Student: What is the starting design, and how does it sit on its target? It is an antibody Fv against an IS30 family transposase from Microbacteriaceae, possibly just one domain of it.

Target: MIVADYEAGMSAYDLAEKYGHNRGTIMRHLATAGVRSRVAVPTDDEIAHWRELYAQGLGYKTIARRVERNHKTIRKYLTSTA

Starting design: VH: QVQLQESGAEVMKPGASVKISCKATGYTFTDYYMEWVKQRPGHGLEWIGEIDPEDGDTYYNEKFKGKATFTADTSSNTAYMQLSSLTSEDSAVYYCARFDGNTDYWGQGTTLTVSS VL: DIELTQSPATLSVTPGDSVSLSCRASQSVSNFLHWYQQKSHESPRLLIKYASLLESGIPSRFSGSGSGTDFTLSINSVETEDFGMYFCQQSDGPVHTFGGGTKLEIK

The two are predicted to dock like this:
Amino acid sequence: MIVADYEAGMSAYDLAEKYGHNRGTIMRHLATAGVRSRVAVPTDDEIAHWRELYAQGLGYKTIARRVERNHKTIRKYLTSTA
Amino acid sequence: QVQLQESGAEVMKPGASVKISCKATGYTFTDYYMEWVKQRPGHGLEWIGEIDPEDGDTYYNEKFKGKATFTADTSSNTAYMQLSSLTSEDSAVYYCARFDGNTDYWGQGTTLTVSS
Amino acid sequence: DIELTQSPATLSVTPGDSVSLSCRASQSVSNFLHWYQQKSHESPRLLIKYASLLESGIPSRFSGSGSGTDFTLSINSVETEDFGMYFCQQSDGPVHTFGGGTKLEIK
């Protein structure tokens, strides 16, 4: 559940709140499961979540801060730029 | 309230350079991109490019590469556009505008007149 | 660059008429299409963002529709303050482009 929620776009902070652990425990669990940090290619579920936030009128930098991703990555996957 | 205040009108001779400023107030300057737009009668609105004030990264419309140069000063919350080698084709109103997915606030415009 | 073609170039109407303005993109821009109003001697004002979302403070007689390549700005019951220029803009491509504009004028 922790890994699935993280890969769906939930931040480590949100996971700590949801599962009742500190952030360090969450990050250890993800590392033990072999989950890479979000400097890697986003999953389809992450992109769908970003699109939901965008549909609410949030901009790239705002979304980036919320999901703890680089805003250039957010912009790349929300637009047709390559 | 968000406000973008541009520098005053300029009258320049061909071949000169000019630097237009855009001072941002009412928001966190580094939270948004800054765009620059040119408007001439008969040519509509032309997007010149953008700068990210957070890291100074720029992207230019190919048409304006070599013509326009963007900078941003986070200590004064001011974006700048320099136009070089001015010609009569550069006579226009120039806007700065705030962008994050959409462009929601515009400066009042800076009128540039290039004449001999 | 993504070309935006607005039509008609000029639209002459009487206050109270309802109108639609067209913007067509040379390739899909998804919903990254925005509408602006510009009155004489003023800066552009954002009306509609992301094809259909009304910007805060804009009267509800304005609405936007479309996705992909074909977009429409509608004004239900034009008021005298609505006369001026209307531009569409896309932000999907790396170079953001504007349409040529539609002038809304009094008949």

Tutor: Acidic heavy-chain residues form salt bridges with target Lys61, Arg65, Lys72 and Arg75, while heavy-chain CDR3 lies against target Tyr60. The light chain covers target Tyr54 and the stretch from Leu78 to Thr81. Numbering runs sequentially along each chain. All structures and binding effects here are computed, and would need experiments to confirm them.

Student: What does the first round do, with glutamate in place of heavy-chain Tyr33?

Tutor: The tyrosine, in CDR1, rests against target Lys61 and His71. The mutation is predicted to be deleterious, and no reliable pose emerges. A negative charge looks attractive beside lysine, but probably cannot replace the ring's broad packing surface.

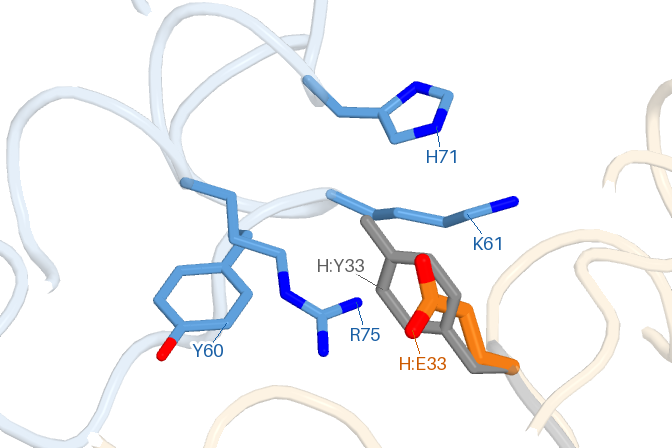
Glutamate (orange) in place of heavy-chain Tyr33 (gray), overlaid on the earlier pose, with target Tyr60, Lys61, His71 and Arg75 (blue). The close-ups each come from a single predicted structure, whose polar contacts are dashed; the text follows the consensus of the predictions, so the two can differ.

Student: What about aspartate in place of both light-chain Asn31 and Gly93?

Tutor: The asparagine, in CDR1, grazes target Tyr54, and the glycine, in CDR3, brushes target Ser80 and Thr81. Predicted affinity falls. Light-chain Asp31 hydrogen-bonds to target Tyr54, but light-chain Asp93 finds no lasting partner, and light-chain His96 loses its hydrogen bond to target Arg75. The new bond may not repay the cost of drawing charges out of water, though neither mutation can be blamed alone.

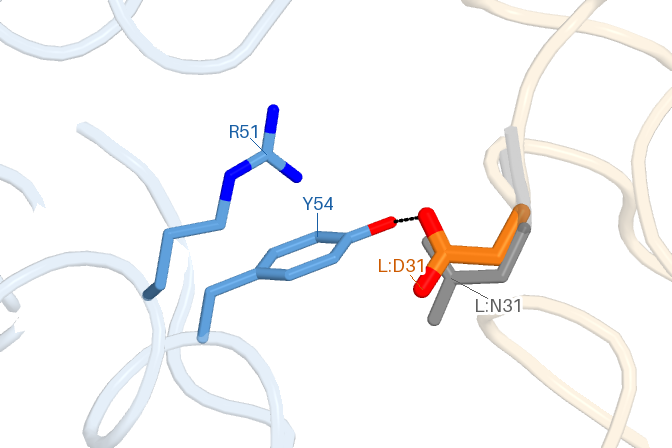
Aspartate in place of light-chain Asn31, with target Arg51 and Tyr54.

Student: And glutamate in place of heavy-chain Asp31, with proline in place of heavy-chain Asp55?

Tutor: Those aspartates pair with target Arg65 and Lys72, respectively. This variant is a poorer predicted binder, and its placement is uncertain. Proline removes a charge and constrains CDR2, while glutamate keeps its charge but extends the reach. Either could disturb a salt bridge.

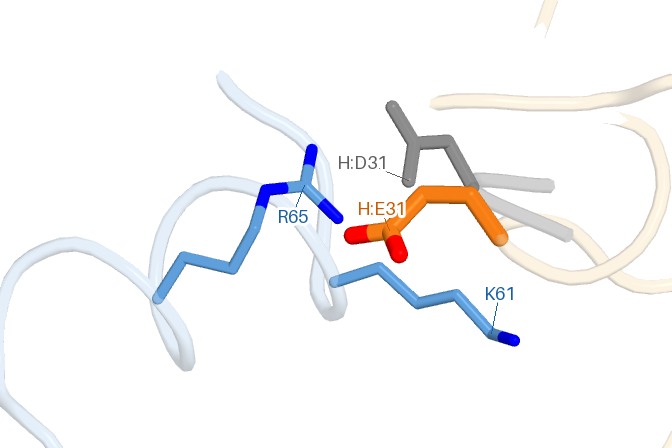
Glutamate in place of heavy-chain Asp31, overlaid on the earlier pose, with target Lys61 and Arg65.

Student: How does threonine in place of heavy-chain Asp100 fare?

Tutor: This CDR3 aspartate nestles against target Gly59, Tyr60 and Lys61, hydrogen-bonding to the backbone of the latter two. The mutation is predicted to impair binding severely, leaving no dependable pose. Those target residues lie where a helix begins and backbone NH groups are exposed. A carboxylate likely caps them much better than a neutral hydroxyl can.

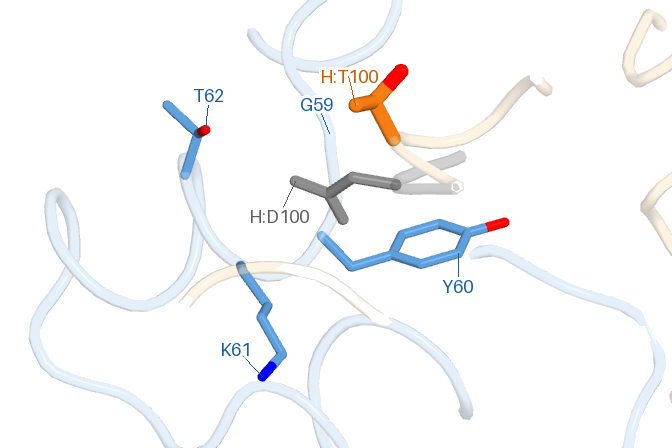
Threonine in place of heavy-chain Asp100, overlaid on the earlier pose, with target Gly59 through Thr62.

Student: What happens with asparagine in place of light-chain Pro94?

Tutor: The proline, in CDR3, leans on target Thr81. The mutation is predicted to be neutral, so the starting design remains the baseline. Asparagine makes no persistent contact, which suggests that this touch on a target loop contributes little.

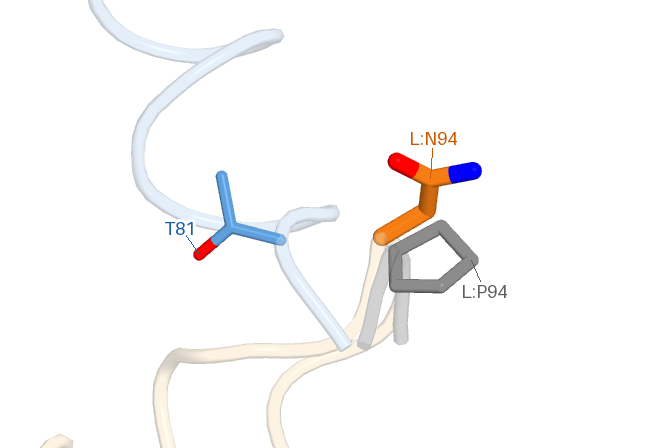
Asparagine in place of light-chain Pro94, with target Thr81.

Student: And tyrosine in place of heavy-chain Asp57?

Tutor: That CDR2 aspartate shares target Lys72 with heavy-chain Asp55. Predicted affinity falls, and the variant cannot be placed with confidence. The lysine seems to favor a second acidic partner over a bulky, uncharged ring.

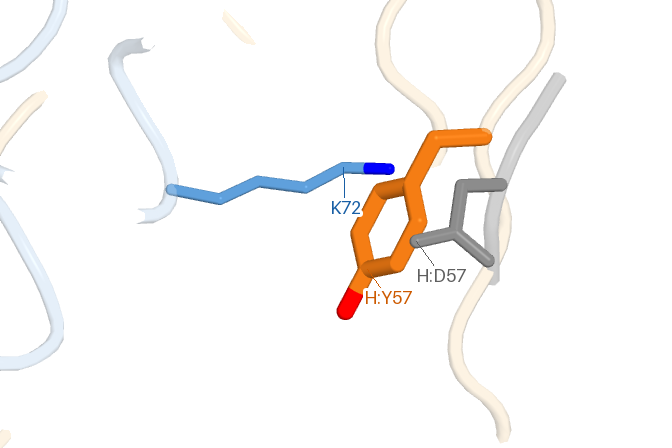
Tyrosine in place of heavy-chain Asp57, with target Lys72.

Student: What about histidine in place of light-chain Phe32?

Tutor: The phenylalanine, in CDR1, sits against target Tyr54, Leu78 and Thr79. The mutation is predicted to be beneficial and enters the baseline. Histidine still meets target Tyr54 and Thr79, and adds a hydrogen bond to the backbone of target Leu78. Elsewhere, the heavy-chain Gly101 backbone bonds to target Tyr54, light-chain Leu53 reaches target Gln56, and light-chain Asp92 adds a backbone bond to target Ser80, although light-chain His96 loses its bond to target Arg75. A compact polar ring probably suits this spot because it can both pack and satisfy an exposed backbone group.

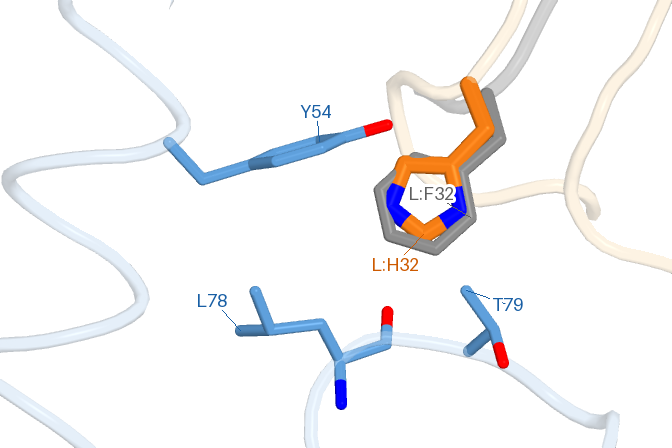
Histidine in place of light-chain Phe32, with target Tyr54, Leu78 and Thr79.

Student: What follows from phenylalanine in place of light-chain His32, with isoleucine in place of light-chain His96?

Tutor: The first histidine makes the contacts just described, while the second, in CDR3, now only skims target Arg75. The pair is predicted to be strongly deleterious, with no trustworthy pose. Phenylalanine gives up the bond to the target backbone, and isoleucine offers arginine no polar partner. The size of the drop hints that the reversion is not the whole cause.

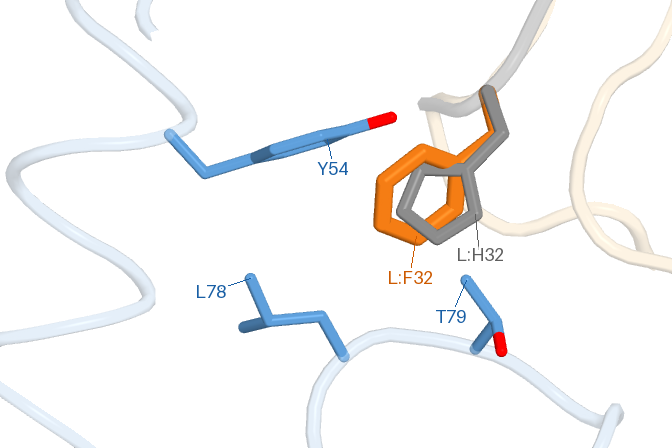
Phenylalanine in place of light-chain His32, overlaid on the earlier pose, with target Tyr54, Leu78 and Thr79.

Student: And leucine in place of heavy-chain Phe99?

Tutor: This CDR3 ring presses against target Tyr60. Predicted affinity falls sharply, and the binding arrangement is unresolved. Leucine is hydrophobic too, so the position probably needs the size or flat face of an aromatic ring.

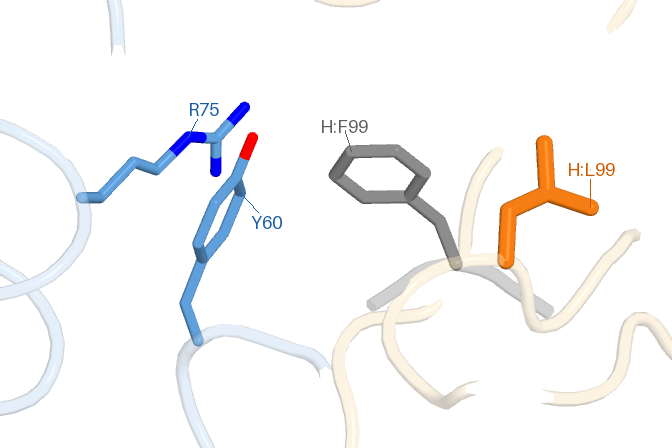
Leucine in place of heavy-chain Phe99, overlaid on the earlier pose, with target Tyr60 and Arg75.

Student: How about tryptophan in place of heavy-chain Tyr33, with valine in place of heavy-chain Asp100?

Tutor: The tyrosine contacts target Lys61 and His71. The aspartate caps the target helix, now bonding to Thr62 there as well. The result is a far poorer predicted binder without a reliable pose. Valine's side chain cannot hydrogen-bond, which could be enough to explain it, but tryptophan's share cannot be separated.

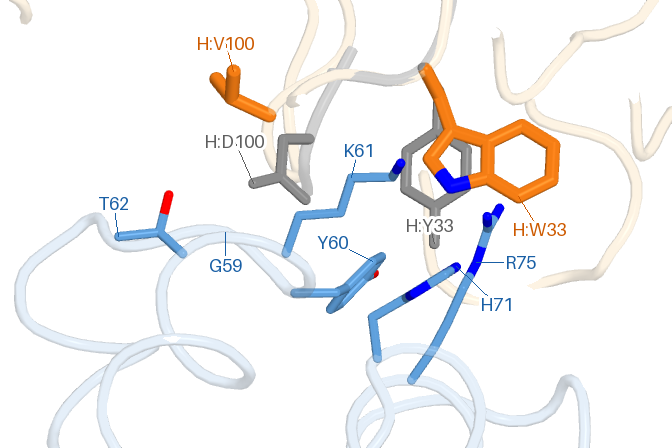
Valine in place of heavy-chain Asp100 and tryptophan in place of heavy-chain Tyr33, overlaid on the earlier pose, with target Gly59 through Thr62, His71 and Arg75.

Student: And histidine in place of heavy-chain Asp31, with serine in place of heavy-chain Asn102?

Tutor: The aspartate forms a salt bridge with target Arg65, and the asparagine, in CDR3, hardly reaches target Gly57. Together the mutations are predicted to improve binding, and both join the baseline. Histidine lies against the arginine without a salt bridge, serine holds no stable contact, and light-chain Leu53 slips off target Gln56. These contacts do not explain the gain, and neither mutation can take sole credit.

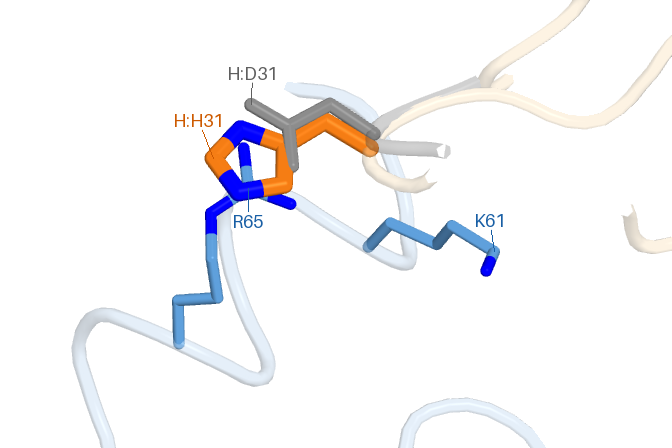
Histidine in place of heavy-chain Asp31, with target Lys61 and Arg65.

Student: What of the round with lysine in place of heavy-chain Phe99 and serine in place of light-chain Asp92?

Tutor: The phenylalanine rests on target Tyr60, while the aspartate, in CDR3, hydrogen-bonds to the side chain and backbone of target Ser80. Predicted affinity falls steeply. Neither replacement keeps a steady hold, and heavy-chain Tyr33 shifts from target His71 toward target Tyr60 and Arg75. Losing both sets of contacts probably hurts, as may adding positive charge near a basic surface.

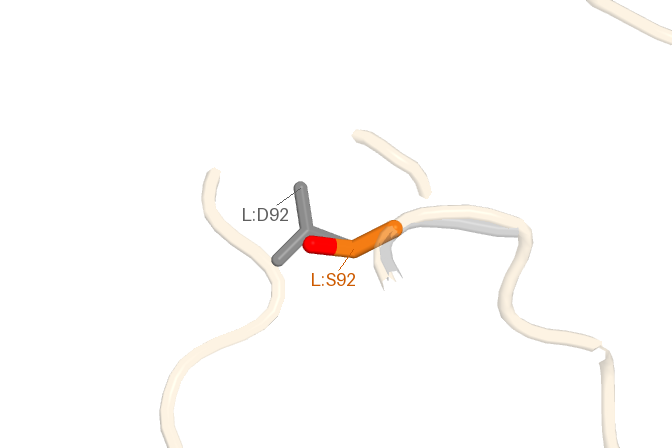
Serine in place of light-chain Asp92, with the old binder overlaid on the new pose and no target residue near enough to draw.

Student: What does threonine in place of light-chain Tyr50 do?

Tutor: This CDR2 tyrosine covers target Tyr54 and Gly57 and bonds to the backbone of target Leu58. Predicted affinity rises, making this the new baseline. Threonine keeps only the contact with target Tyr54, but light-chain Asn31, His32 and Leu53 now settle against target Tyr54, Leu78 and Gln56, respectively. The smaller side chain may let its neighbors fit more closely.

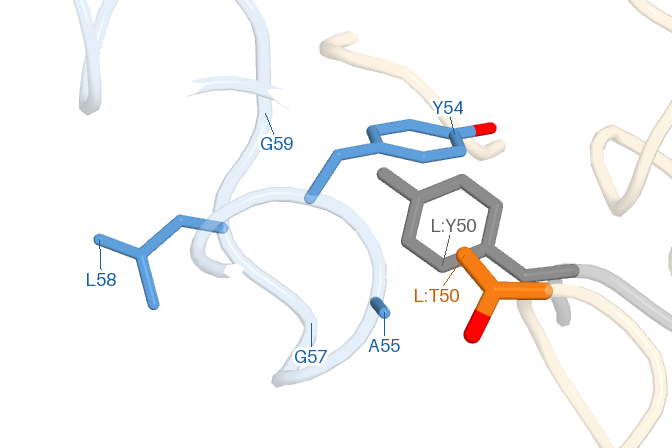
Threonine in place of light-chain Tyr50, with target Tyr54, Ala55, Gly57, Leu58 and Gly59.

Student: And tryptophan in place of light-chain His32?

Tutor: In this baseline, the histidine fits among target Tyr54, Tyr60 and Leu78, hydrogen-bonding to both tyrosines and the leucine backbone. The mutation is predicted to impair binding. Tryptophan keeps the backbone bond and touches target Tyr54, but loses both tyrosine hydrogen bonds. Light-chain Asn31 also leaves target Tyr54, and light-chain Lys49 loses its bond to target Gly57. A larger ring with only one nitrogen apparently cannot sustain the same network.

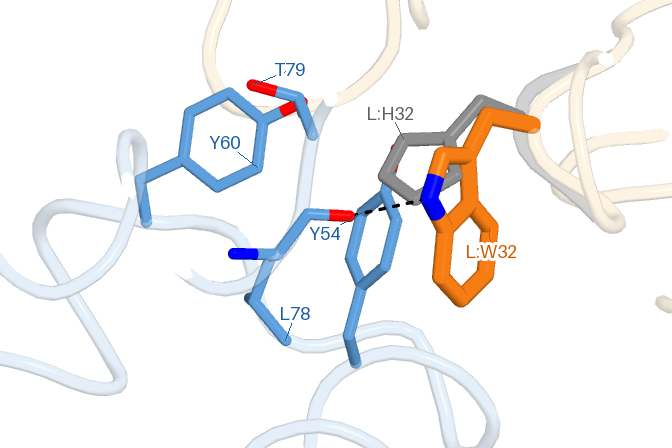
Tryptophan in place of light-chain His32, with target Tyr54, Tyr60, Leu78 and Thr79.

Student: What about tryptophan in place of heavy-chain Asp55, with serine in place of heavy-chain Asp100?

Tutor: The first aspartate pairs with target Lys72, and the second grips the target from Gly59 to Thr62. This combination is predicted to be highly deleterious, and no convincing pose appears. It removes charge at separate sites, so this round alone cannot apportion the damage.

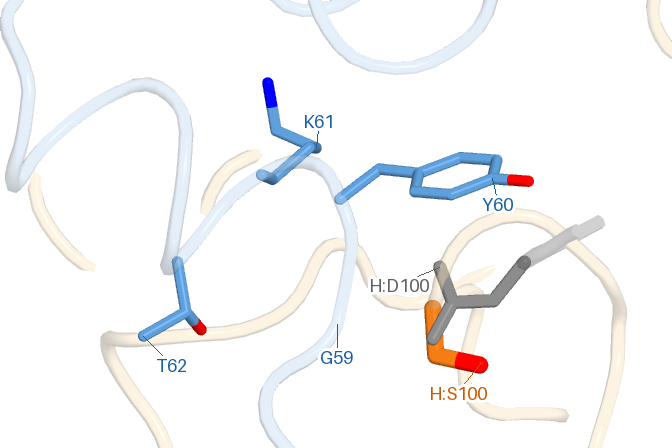
Serine in place of heavy-chain Asp100 in the double mutant, with target Gly59 through Thr62.

Student: How does arginine in place of heavy-chain Tyr33 fare?

Tutor: The tyrosine now lies against target Lys61, His71 and Arg75. Predicted affinity falls a long way. The antibody adopts a different pose, in which the new arginine touches target Tyr54, Gly57 and Gly59 and bonds to the backbone in that stretch. Repulsion from the basic patch probably drives it away from the original site.

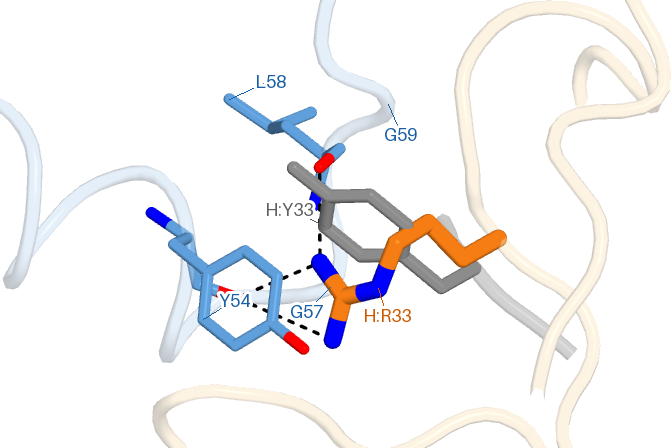
Arginine in place of heavy-chain Tyr33, with the old binder overlaid on the new pose beside target Tyr54, Gly57, Leu58 and Gly59.

Student: And serine in place of heavy-chain Asp100 by itself?

Tutor: The aspartate bonds to the backbone of target Tyr60, Lys61 and Thr62, and to that threonine's side chain. The variant is a much poorer predicted binder. Serine manages only a backbone-to-backbone bond with target Tyr60, and light-chain Asn31 and Lys49 lose contacts too. This mutation therefore suffices for a large predicted loss, most likely because the helix loses its charged cap.

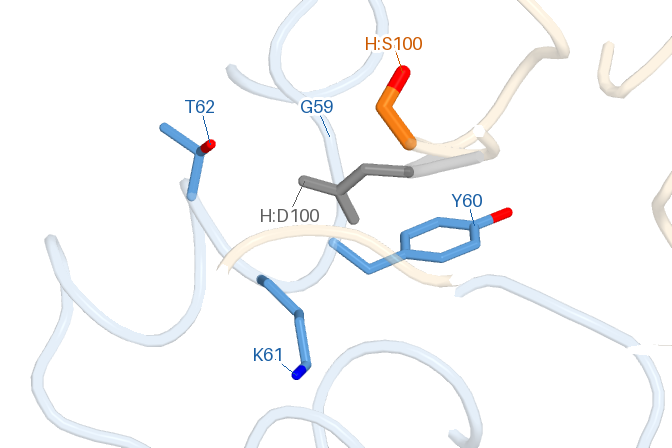
Serine in place of heavy-chain Asp100 as a single mutation, with target Gly59 through Thr62.

Student: Which design comes out best overall?

Tutor: It is the baseline carrying heavy-chain His31 and Ser102 with light-chain His32 and Thr50. It is a far better predicted binder than the starting design, and its interface is modelled with confidence.

Final design: VH: QVQLQESGAEVMKPGASVKISCKATGYTFTHYYMEWVKQRPGHGLEWIGEIDPEDGDTYYNEKFKGKATFTADTSSNTAYMQLSSLTSEDSAVYYCARFDGSTDYWGQGTTLTVSS VL: DIELTQSPATLSVTPGDSVSLSCRASQSVSNHLHWYQQKSHESPRLLIKTASLLESGIPSRFSGSGSGTDFTLSINSVETEDFGMYFCQQSDGPVHTFGGGTKLEIK

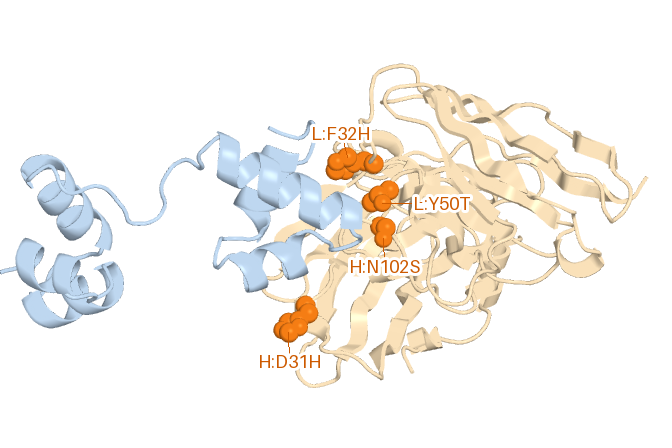
The whole final complex, with the target in pale blue, the binder in pale orange and the side chains that differ from the start as orange spheres.

Student: So what does this target want from a binder?

Tutor: The predictions favor a core of heavy-chain Asp100 capping the target helix that begins at Tyr60, aromatic heavy-chain Phe99 against that tyrosine, and heavy-chain Tyr33 spread over target Lys61, His71 and Arg75. Around it, acidic heavy-chain CDR2 residues meet target Lys61, Lys72 and Arg75, though a salt bridge to target Arg65 appears dispensable. Near target Tyr54 they favor compact polar side chains, namely light-chain His32 and Thr50, over bulkier rings. Light-chain Asp92 and His96 look worth keeping, although each changes only alongside another mutation, while light-chain Pro94 can give way to asparagine. The predictions argue against an uncharged residue at heavy-chain position 100, a nonaromatic one at 99, either charge at 33, and removing the acids that face target Lys72.